# A minibinder against XdhC from Aquitalea

The starting design is a helical minibinder of 90 residues that sits against a helix and adjoining loop of its target, the xanthine dehydrogenase accessory protein XdhC from Aquitalea. The target sequence may be just one domain of that protein.

Target: MLDMAAGTMQVVLCGAGPVGRAVIRLLGELPCTVFWLDRRPSIFPEELAGNIHPVAGGVEQMCNLPANACWLVMTDDDLLDFDWVEQILLRGDARFIGLLGCRGKLASFNLRLISRVPLGSIASVHCPLGIEGINSRQPAIMAISIVAQLMQQLKPD

Starting design: SEAKELAALQNFQAKFKDTKEFVQAFEIVAEVSKKVKDKEEAVKLINEKLKEKFGGEEDYLSLEDAKQISRYIEKDLRNPDYLDFVKLSN

Computed backbone of the complex, before any changes:
Amino acid sequence: MLDMAAGTMQVVLCGAGPVGRAVIRLLGELPCTVFWLDRRPSIFPEELAGNIHPVAGGVEQMCNLPANACWLVMTDDDLLDFDWVEQILLRGDARFIGLLGCRGKLASFNLRLISRVPLGSIASVHCPLGIEGINSRQPAIMAISIVAQLMQQLKPD
Amino acid sequence: SEAKELAALQNFQAKFKDTKEFVQAFEIVAEVSKKVKDKEEAVKLINEKLKEKFGGEEDYLSLEDAKQISRYIEKDLRNPDYLDFVKLSN
Repeated sequence: MLDMAAGTMQVVLCGAGPVGRAVIRLLGELPCTVFWLDRRPSIFPEELAGNIHPVAGGVEQMCNLPANACWLVMTDDDLLDFDWVEQILLRGDARFIGLLGCRGKLASFNLRLISRVPLGSIASVHCPLGIEGINSRQPAIMAISIVAQLMQQLKPD
Repeated sequence: SEAKELAALQNFQAKFKDTKEFVQAFEIVAEVSKKVKDKEEAVKLINEKLKEKFGGEEDYLSLEDAKQISRYIEKDLRNPDYLDFVKLSN
């Protein structure tokens, strides 16, 4: 194994809005290590599960974030979301990349990404996030769908 | 203009059902552009390959749209996969 934490899924969650908070509640119960990014240090709950590591910051934190991670991008700001996706694709070591949004958002991102990142990497972005068959905008239900999709990335023991 | 360039790229993307097909289409563009230096011949071959892969009787990409897309990419060229495609704008 090239990664000392190879048996533990590394997750980077970009954004501490309502969906991000709902996803964190679920991830706190699971065998994973989560880096939770938001530029607003006061946004993070005072008490967090031991596997959740809040980081006040944005894309400038890339060098402090784990290799081979599963990335969940959901900052509520399309410009920030784009910056995250671009940097994740440029680093090129993501295990999974999910973008919260509709297919139109992804299509818009593609137009700007095509000149900026390796071509094949663009196809690796999952959007919309979540498994098929769950169509809700309620954060708790979205979080169940997103975490289910993420769990599909685990290899069987 | 940038608006025309973006519109050409947007129109091209809209011909494919998802990002995966869009990327596959541009892989063909990049591959042909490396092998065929004549601009009109390259676009003709690109369209032949796209029709073989995705079907249809109409061309996916006009020479003018290819030039507009090339100009768009050239302005912010950070993706080496498109170096030969950028030359279509010239």

Binder helices 1, 2, 4 and 5 surround the target's nonpolar Leu111, Ile114, Leu119 and Ile122. The binder loop between helices 4 and 5 runs alongside target residues Ser115 to Val117. All complexes here are models, so the outcomes drawn from them are predictions, not measurements.

Each variant is compared with the working design, the best so far, which is initially the starting design. Swaps always name binder residues.

## Asn79Asp

Loop residue Asn79 hydrogen-bonds to the backbone of the target's Ser115 and Val117. With aspartate here, the variant is far inferior by the score and cannot be placed reliably on the target. Asparagine's amide can donate a hydrogen bond, whereas aspartate's carboxylate only accepts and would repel nearby backbone carbonyls, which may explain the loss.

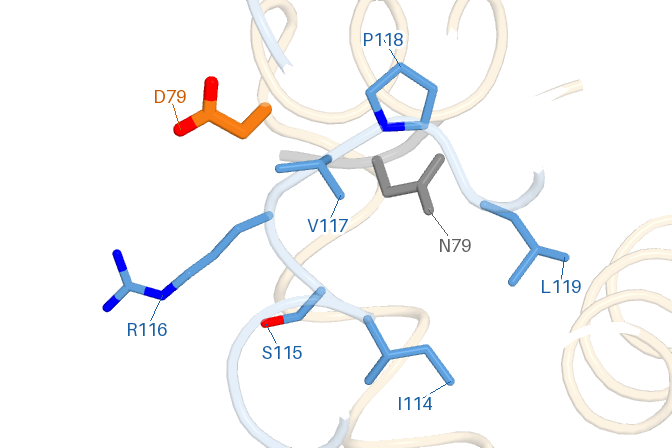
Asn79Asp beside target residues Ile114 to Leu119, with the old side chain gray, the new one orange and the target's residues blue. Dashes in these pictures mark polar contacts in a single prediction; only those that persist from model to model count as bonds in the text.

## Leu77Ser

Leu77, in the same loop, only grazes the target's Ser115. Serine is computed to be very unfavorable, and the binder's position becomes uncertain. So small a contact does not explain this; a nonpolar side chain may help hold the loop in shape.

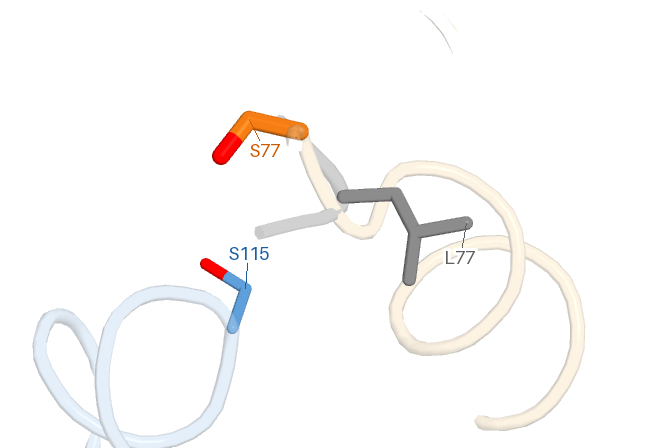
Leu77Ser near the target's Ser115.

## Lys20Arg + Glu27Gln + Asp76Ser + Leu77Lys

On the target, Lys20 brushes Ala123, Glu27 rests against Leu119, Asp76 forms a salt bridge with Arg116, and Leu77 skims Ser115. Together the swaps are predicted to destabilize the complex severely, leaving no dependable arrangement. Trading an acid for serine and adding a lysine near Arg116 could be electrostatically costly, though no swap is isolated.

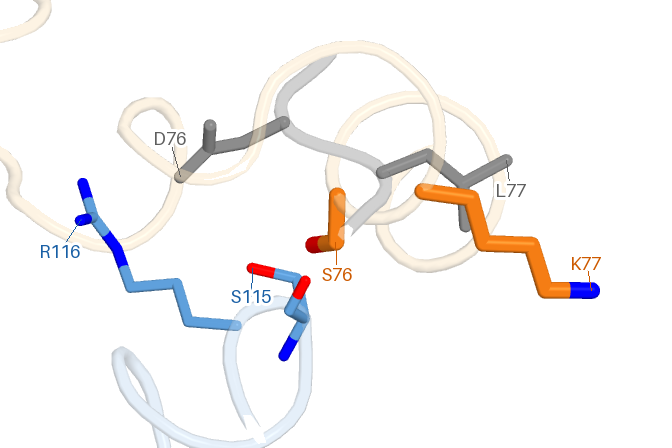
Asp76Ser and Leu77Lys with the target's Ser115 and Arg116.

## Phe22Asn

The ring of Phe22, on helix 2, lies against the target's Asn110 and Ile114. By the score, asparagine is much inferior, and the model settles on no clear binding mode. A small amide probably cannot cover the isoleucine as the ring does.

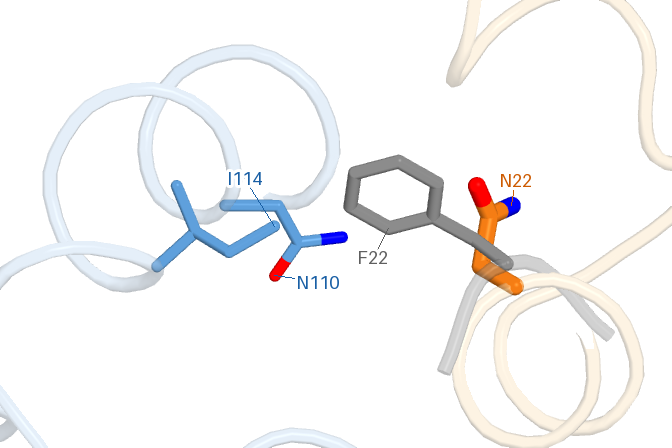
Phe22Asn facing the target's Asn110 and Ile114.

## Gln13Phe + Thr19His + Phe26Trp + Arg78Asn

Gln13 and Thr19 both hydrogen-bond to the target's Asn110, and Gln13 also bonds to the backbone of its Ala107. Phe26 covers target Ile114 and Leu119, while Arg78 pairs with target Glu86. The combination is computed to be highly unfavorable, with no trustworthy docking. Added bulk, lost polar partners or both could be responsible.

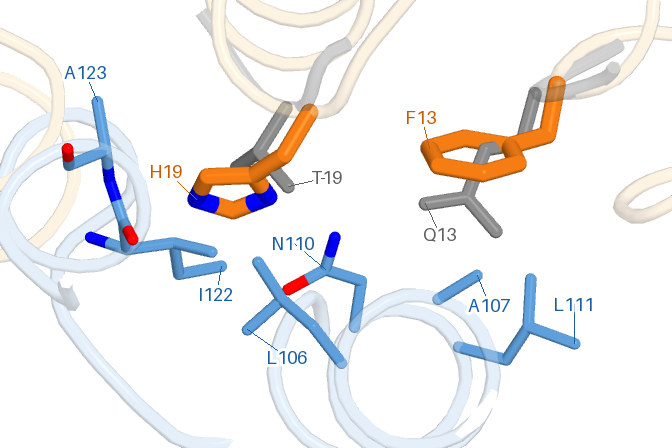
Thr19His and Gln13Phe around the target's Ala107, Asn110, Leu111 and Ile122.

## Arg78Tyr

Besides its salt bridge to the target's Glu86, Arg78 makes a backbone hydrogen bond with target Ser115 and leans on the like-charged Arg116. Tyrosine is predicted to destabilize the complex greatly, and its contacts cannot be assigned. The salt bridge is plausibly worth more than any relief from repulsion between the arginines.

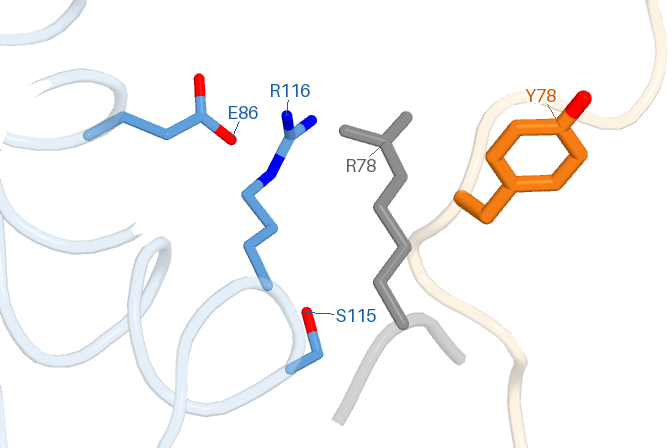
Arg78Tyr among the target's Glu86, Ser115 and Arg116.

## Phe26Leu

Phe26 spans the target's Ile114 and Leu119 from helix 2. The leucine variant comes out far inferior by the score, without a convincing placement. Both side chains are hydrophobic, so the likely issue is shape: branched leucine may fit this space poorly.

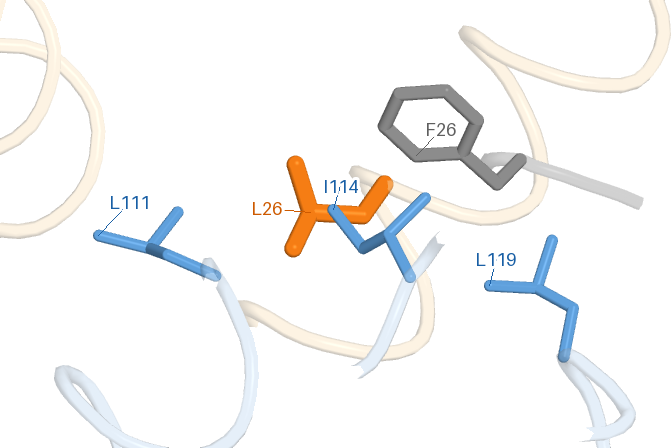
Phe26Leu with the target's Leu111, Ile114 and Leu119.

## Leu9Met + Leu77Phe + Arg78Phe + Asp81Phe

Leu9 nestles against the target's Leu111 and Ile114. Leu77 lightly meets target Ser115, Arg78 pairs with target Glu86, and Asp81 has no lasting contact. This set is computed to be strongly unfavorable, and the binder's location is unresolved. As with Arg78Tyr, the salt bridge cannot form, but the other swaps may also contribute.

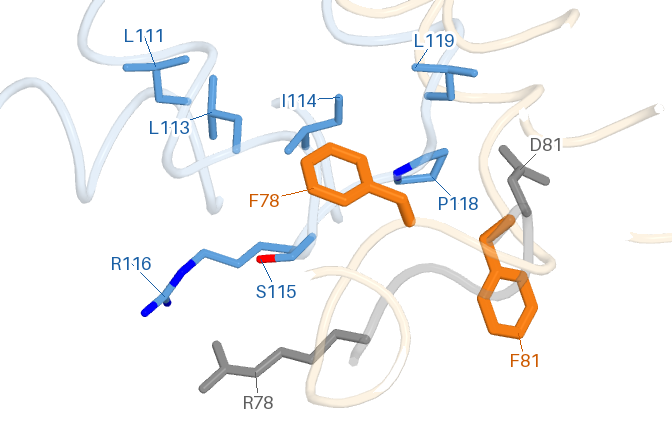
Arg78Phe and Asp81Phe along the target's Ser115, Arg116, Pro118 and Leu119.

## Leu9Met + Val23Ile + Phe26Lys + Leu77Arg

Leu9, Val23 and Phe26 collectively cover the target's Leu111, Ile114, Leu119 and Ile122, with Leu77 at the edge near its Ser115. A large destabilization is predicted, and no reliable complex emerges. Placing lysine's charge in a nonpolar patch is one suspect among the four swaps.

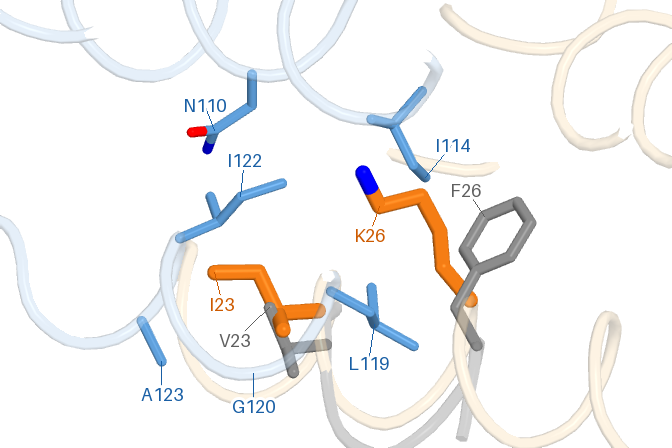
Phe26Lys and Val23Ile opposite the target's Ile114, Leu119 and Ile122.

## Gln10Ala + Gln13Phe + Arg78Lys + Tyr82Phe

Both glutamines touch the target's Leu111, and Gln13 bonds to its Ala107 and Asn110. Arg78 reaches target Glu86, while Tyr82 lies on target Ile114 and Leu119. The variant is greatly inferior by the score, and how it would sit is unclear. Phenylalanine cannot make Gln13's hydrogen bonds, although even the conservative swaps could share the blame.

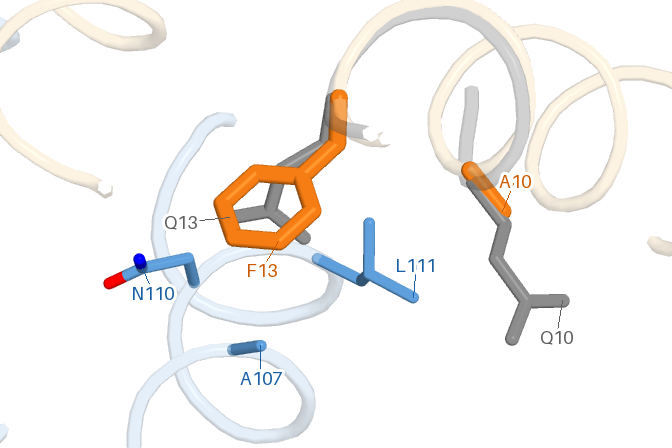
Gln13Phe and Gln10Ala beside the target's Ala107, Asn110 and Leu111.

## Phe22Gln

This swap replaces the ring that meets the target's Asn110 and Ile114 with an amide longer than asparagine. Glutamine is computed to be very unfavorable and yields no firm placement. With both amides faring badly, the position appears to need nonpolar bulk.

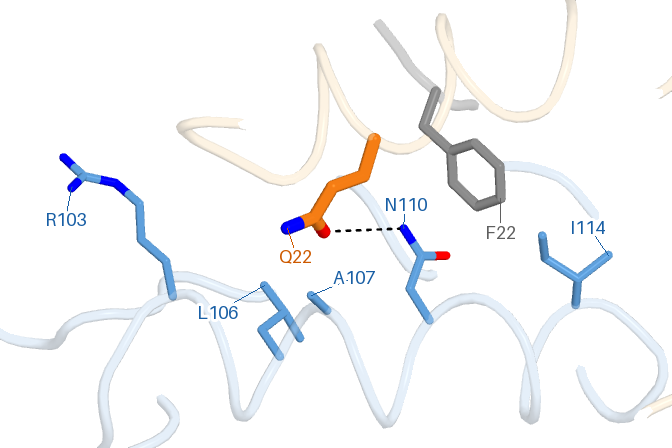
Phe22Gln near the target's Leu106, Ala107, Asn110 and Ile114.

## Tyr72Phe

Tyr72, on helix 4, hydrogen-bonds to the backbone of the target's Leu111. Removing its hydroxyl is predicted to destabilize the complex substantially. The binder shifts, bringing Phe72 onto target Ile114 and Thr19 onto target Ala123. Leu9 loses target Leu111, and Asp76 loses its packing and salt bridge with target Arg116. The hydroxyl may help set the binder's alignment.

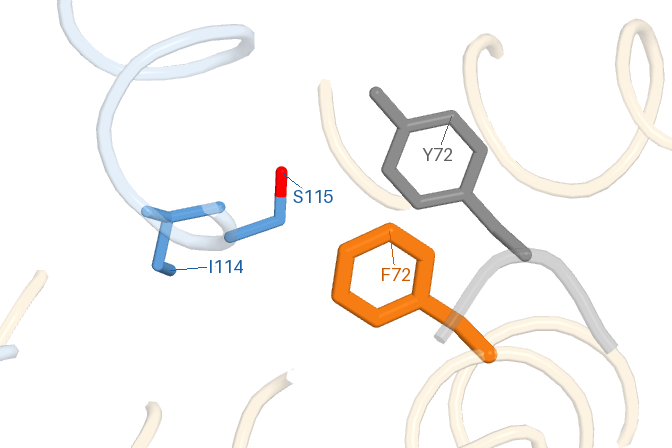
Tyr72Phe with the target's Ile114 and Ser115.

## Ala3Glu + Arg71Lys + Glu74Gly + Tyr82Met

Of these residues, only Tyr82 steadily touches the target, at Ile114 and Leu119. The score puts the variant far below the working design, and its binding mode is undetermined. Glycine could loosen helix 4, but the cause cannot be pinned on one swap.

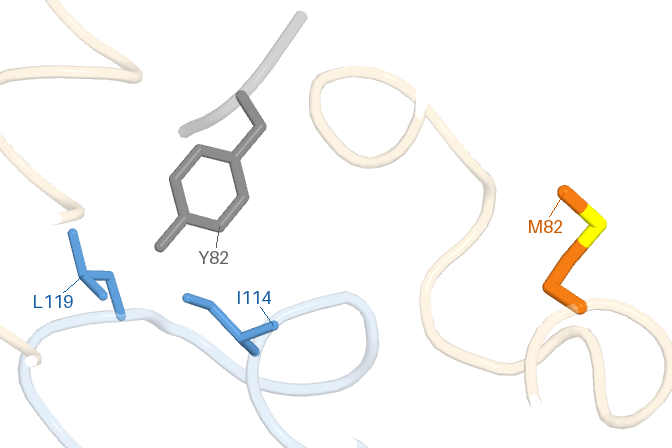
Tyr82Met next to the target's Ile114 and Leu119.

## Gln13Val + Phe22Tyr + Phe26Thr + Asp76Phe

Gln13 bonds to the target's Ala107 and Asn110, both phenylalanines contact its Ile114, and Asp76 pairs with its Arg116. These swaps are computed to be highly unfavorable, giving no credible docked structure. Disturbing polar anchors and nonpolar packing at once is probably more than the interface tolerates.

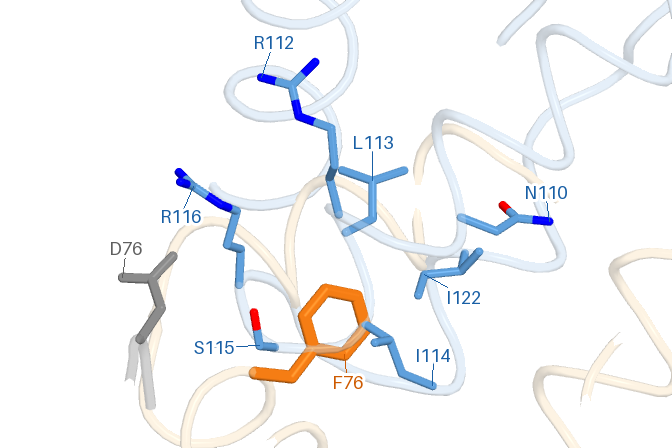
Asp76Phe near the target's Arg112, Ser115 and Arg116.

## Asp81Glu

Asp81, on helix 5, makes no persistent contact with the target. Glutamate is predicted to stabilize the complex, and this variant becomes the working design. Glu81 hydrogen-bonds to the backbone of the target's Leu119. Its extra methylene probably lets the carboxylate reach a backbone NH at the start of that target helix, a good site for negative charge.

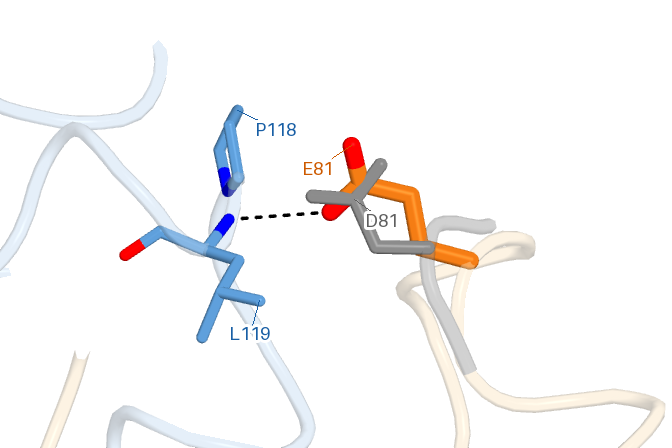
Asp81Glu beside the target's Pro118 and Leu119.

## Glu74Ala

Glu74, on helix 4, does not steadily touch the target. Alanine proves far inferior by the score. It makes no contact either, but Tyr72 loses its hydrogen bond and packing with target Leu111. Gln13 gains packing on that leucine while losing its bond to target Asn110. The effect seems indirect, perhaps through the positioning of helix 4.

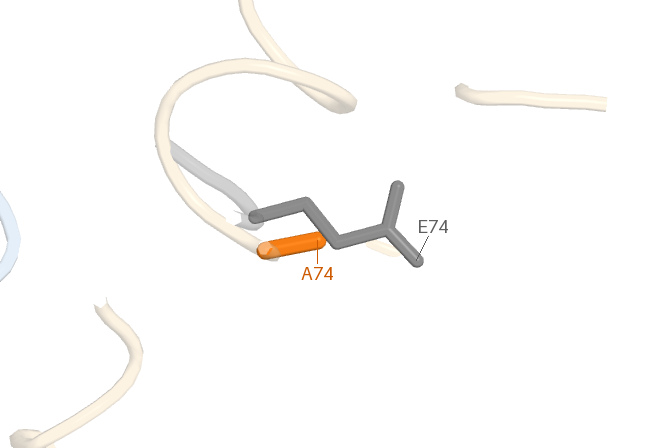
Glu74Ala, with no target residue close enough to be drawn.

## Asp84Ser

Asp84, on helix 5, likewise has no stable target contact. Serine is computed to be very unfavorable. It stays clear of the target, yet Glu81 loses its bond to target Leu119 and Phe22 leaves target Asn110. Asp84 may support the local structure that presents Glu81.

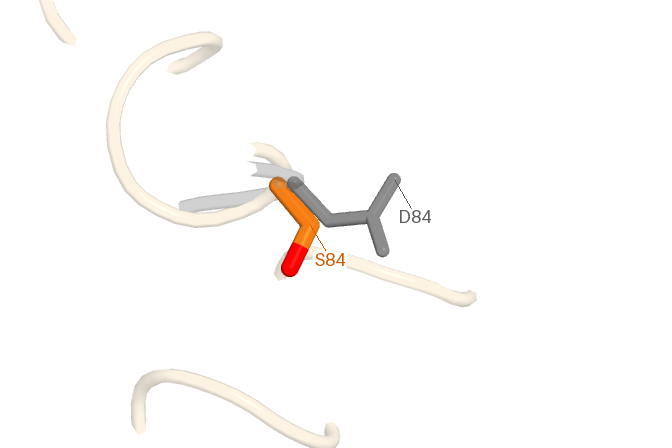
Asp84Ser, with no target residue within drawing range.

## Phe26Met + Leu77Val + Tyr82Met + Ser89Leu

In the working design, Phe26 contacts the target's Ile114. Tyr82 bonds to that residue's backbone and lies across target Ile114, Ser115 and Leu119. Leu77 grazes target Ser115, and Ser89 has no steady contact. The swaps are predicted to stabilize the complex greatly and are carried forward.

Met26 spans target Ile114 and Leu119, Met82 rests on Leu119 alone, and Val77 and Leu89 engage as little as their predecessors. Leu9 gains packing on target Ile114, Asn79 bonds to that residue's backbone, and Thr19 reaches target Leu106. Leu6 leaves target Leu111, and Asp76 loses a backbone hydrogen bond with target Ser115.

Flexible, unbranched methionines may fit the patch more closely than the rings, or than leucine at 26. No swap can take sole credit, and Tyr82Met also appeared in a far inferior combination.

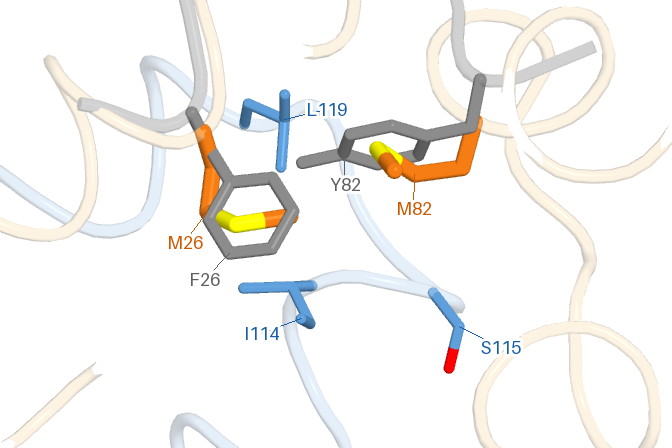
Tyr82Met and Phe26Met against the target's Ile114, Ser115 and Leu119.

## The resulting design

The best design overall carries Phe26Met + Leu77Val + Asp81Glu + Tyr82Met + Ser89Leu. It is far superior to the starting design by the score, and its interface is predicted with confidence.

Final design: SEAKELAALQNFQAKFKDTKEFVQAMEIVAEVSKKVKDKEEAVKLINEKLKEKFGGEEDYLSLEDAKQISRYIEKDVRNPEMLDFVKLLN

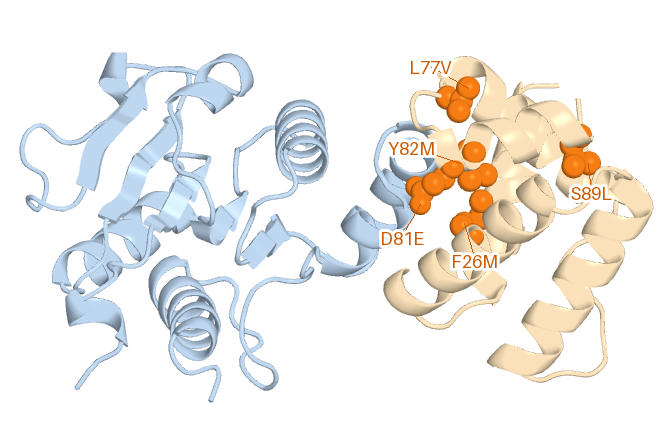
The whole final complex, with the target pale blue, the binder pale orange and side chains that differ from the start as orange spheres.

## What this target wants from a binder

The predictions favor nonpolar cover over the target's Leu111, Ile114, Leu119 and Ile122, supplied by binder Leu9, Phe22, Val23, Met26 and Met82. The methionines are supported only as part of a combination with Val77 and Leu89. Tyrosine is preferred to phenylalanine at 72, although it only packs on target Leu111 in the final model.

Around that patch, the models favor well-matched polar groups: Asn79 and Glu81 for the target backbone from Ile114 to Leu119, and Arg78 for target Glu86. Binder Asp76 pairs with target Arg116, and Gln13 and Thr19 bond to target Asn110, though these were changed only in groups.

The predictions argue against amides at binder position 22, leucine at 26, serine at 77, tyrosine at 78 and aspartate at 79. They also favor keeping Glu74 and Asp84, which appear to matter without steadily touching the target.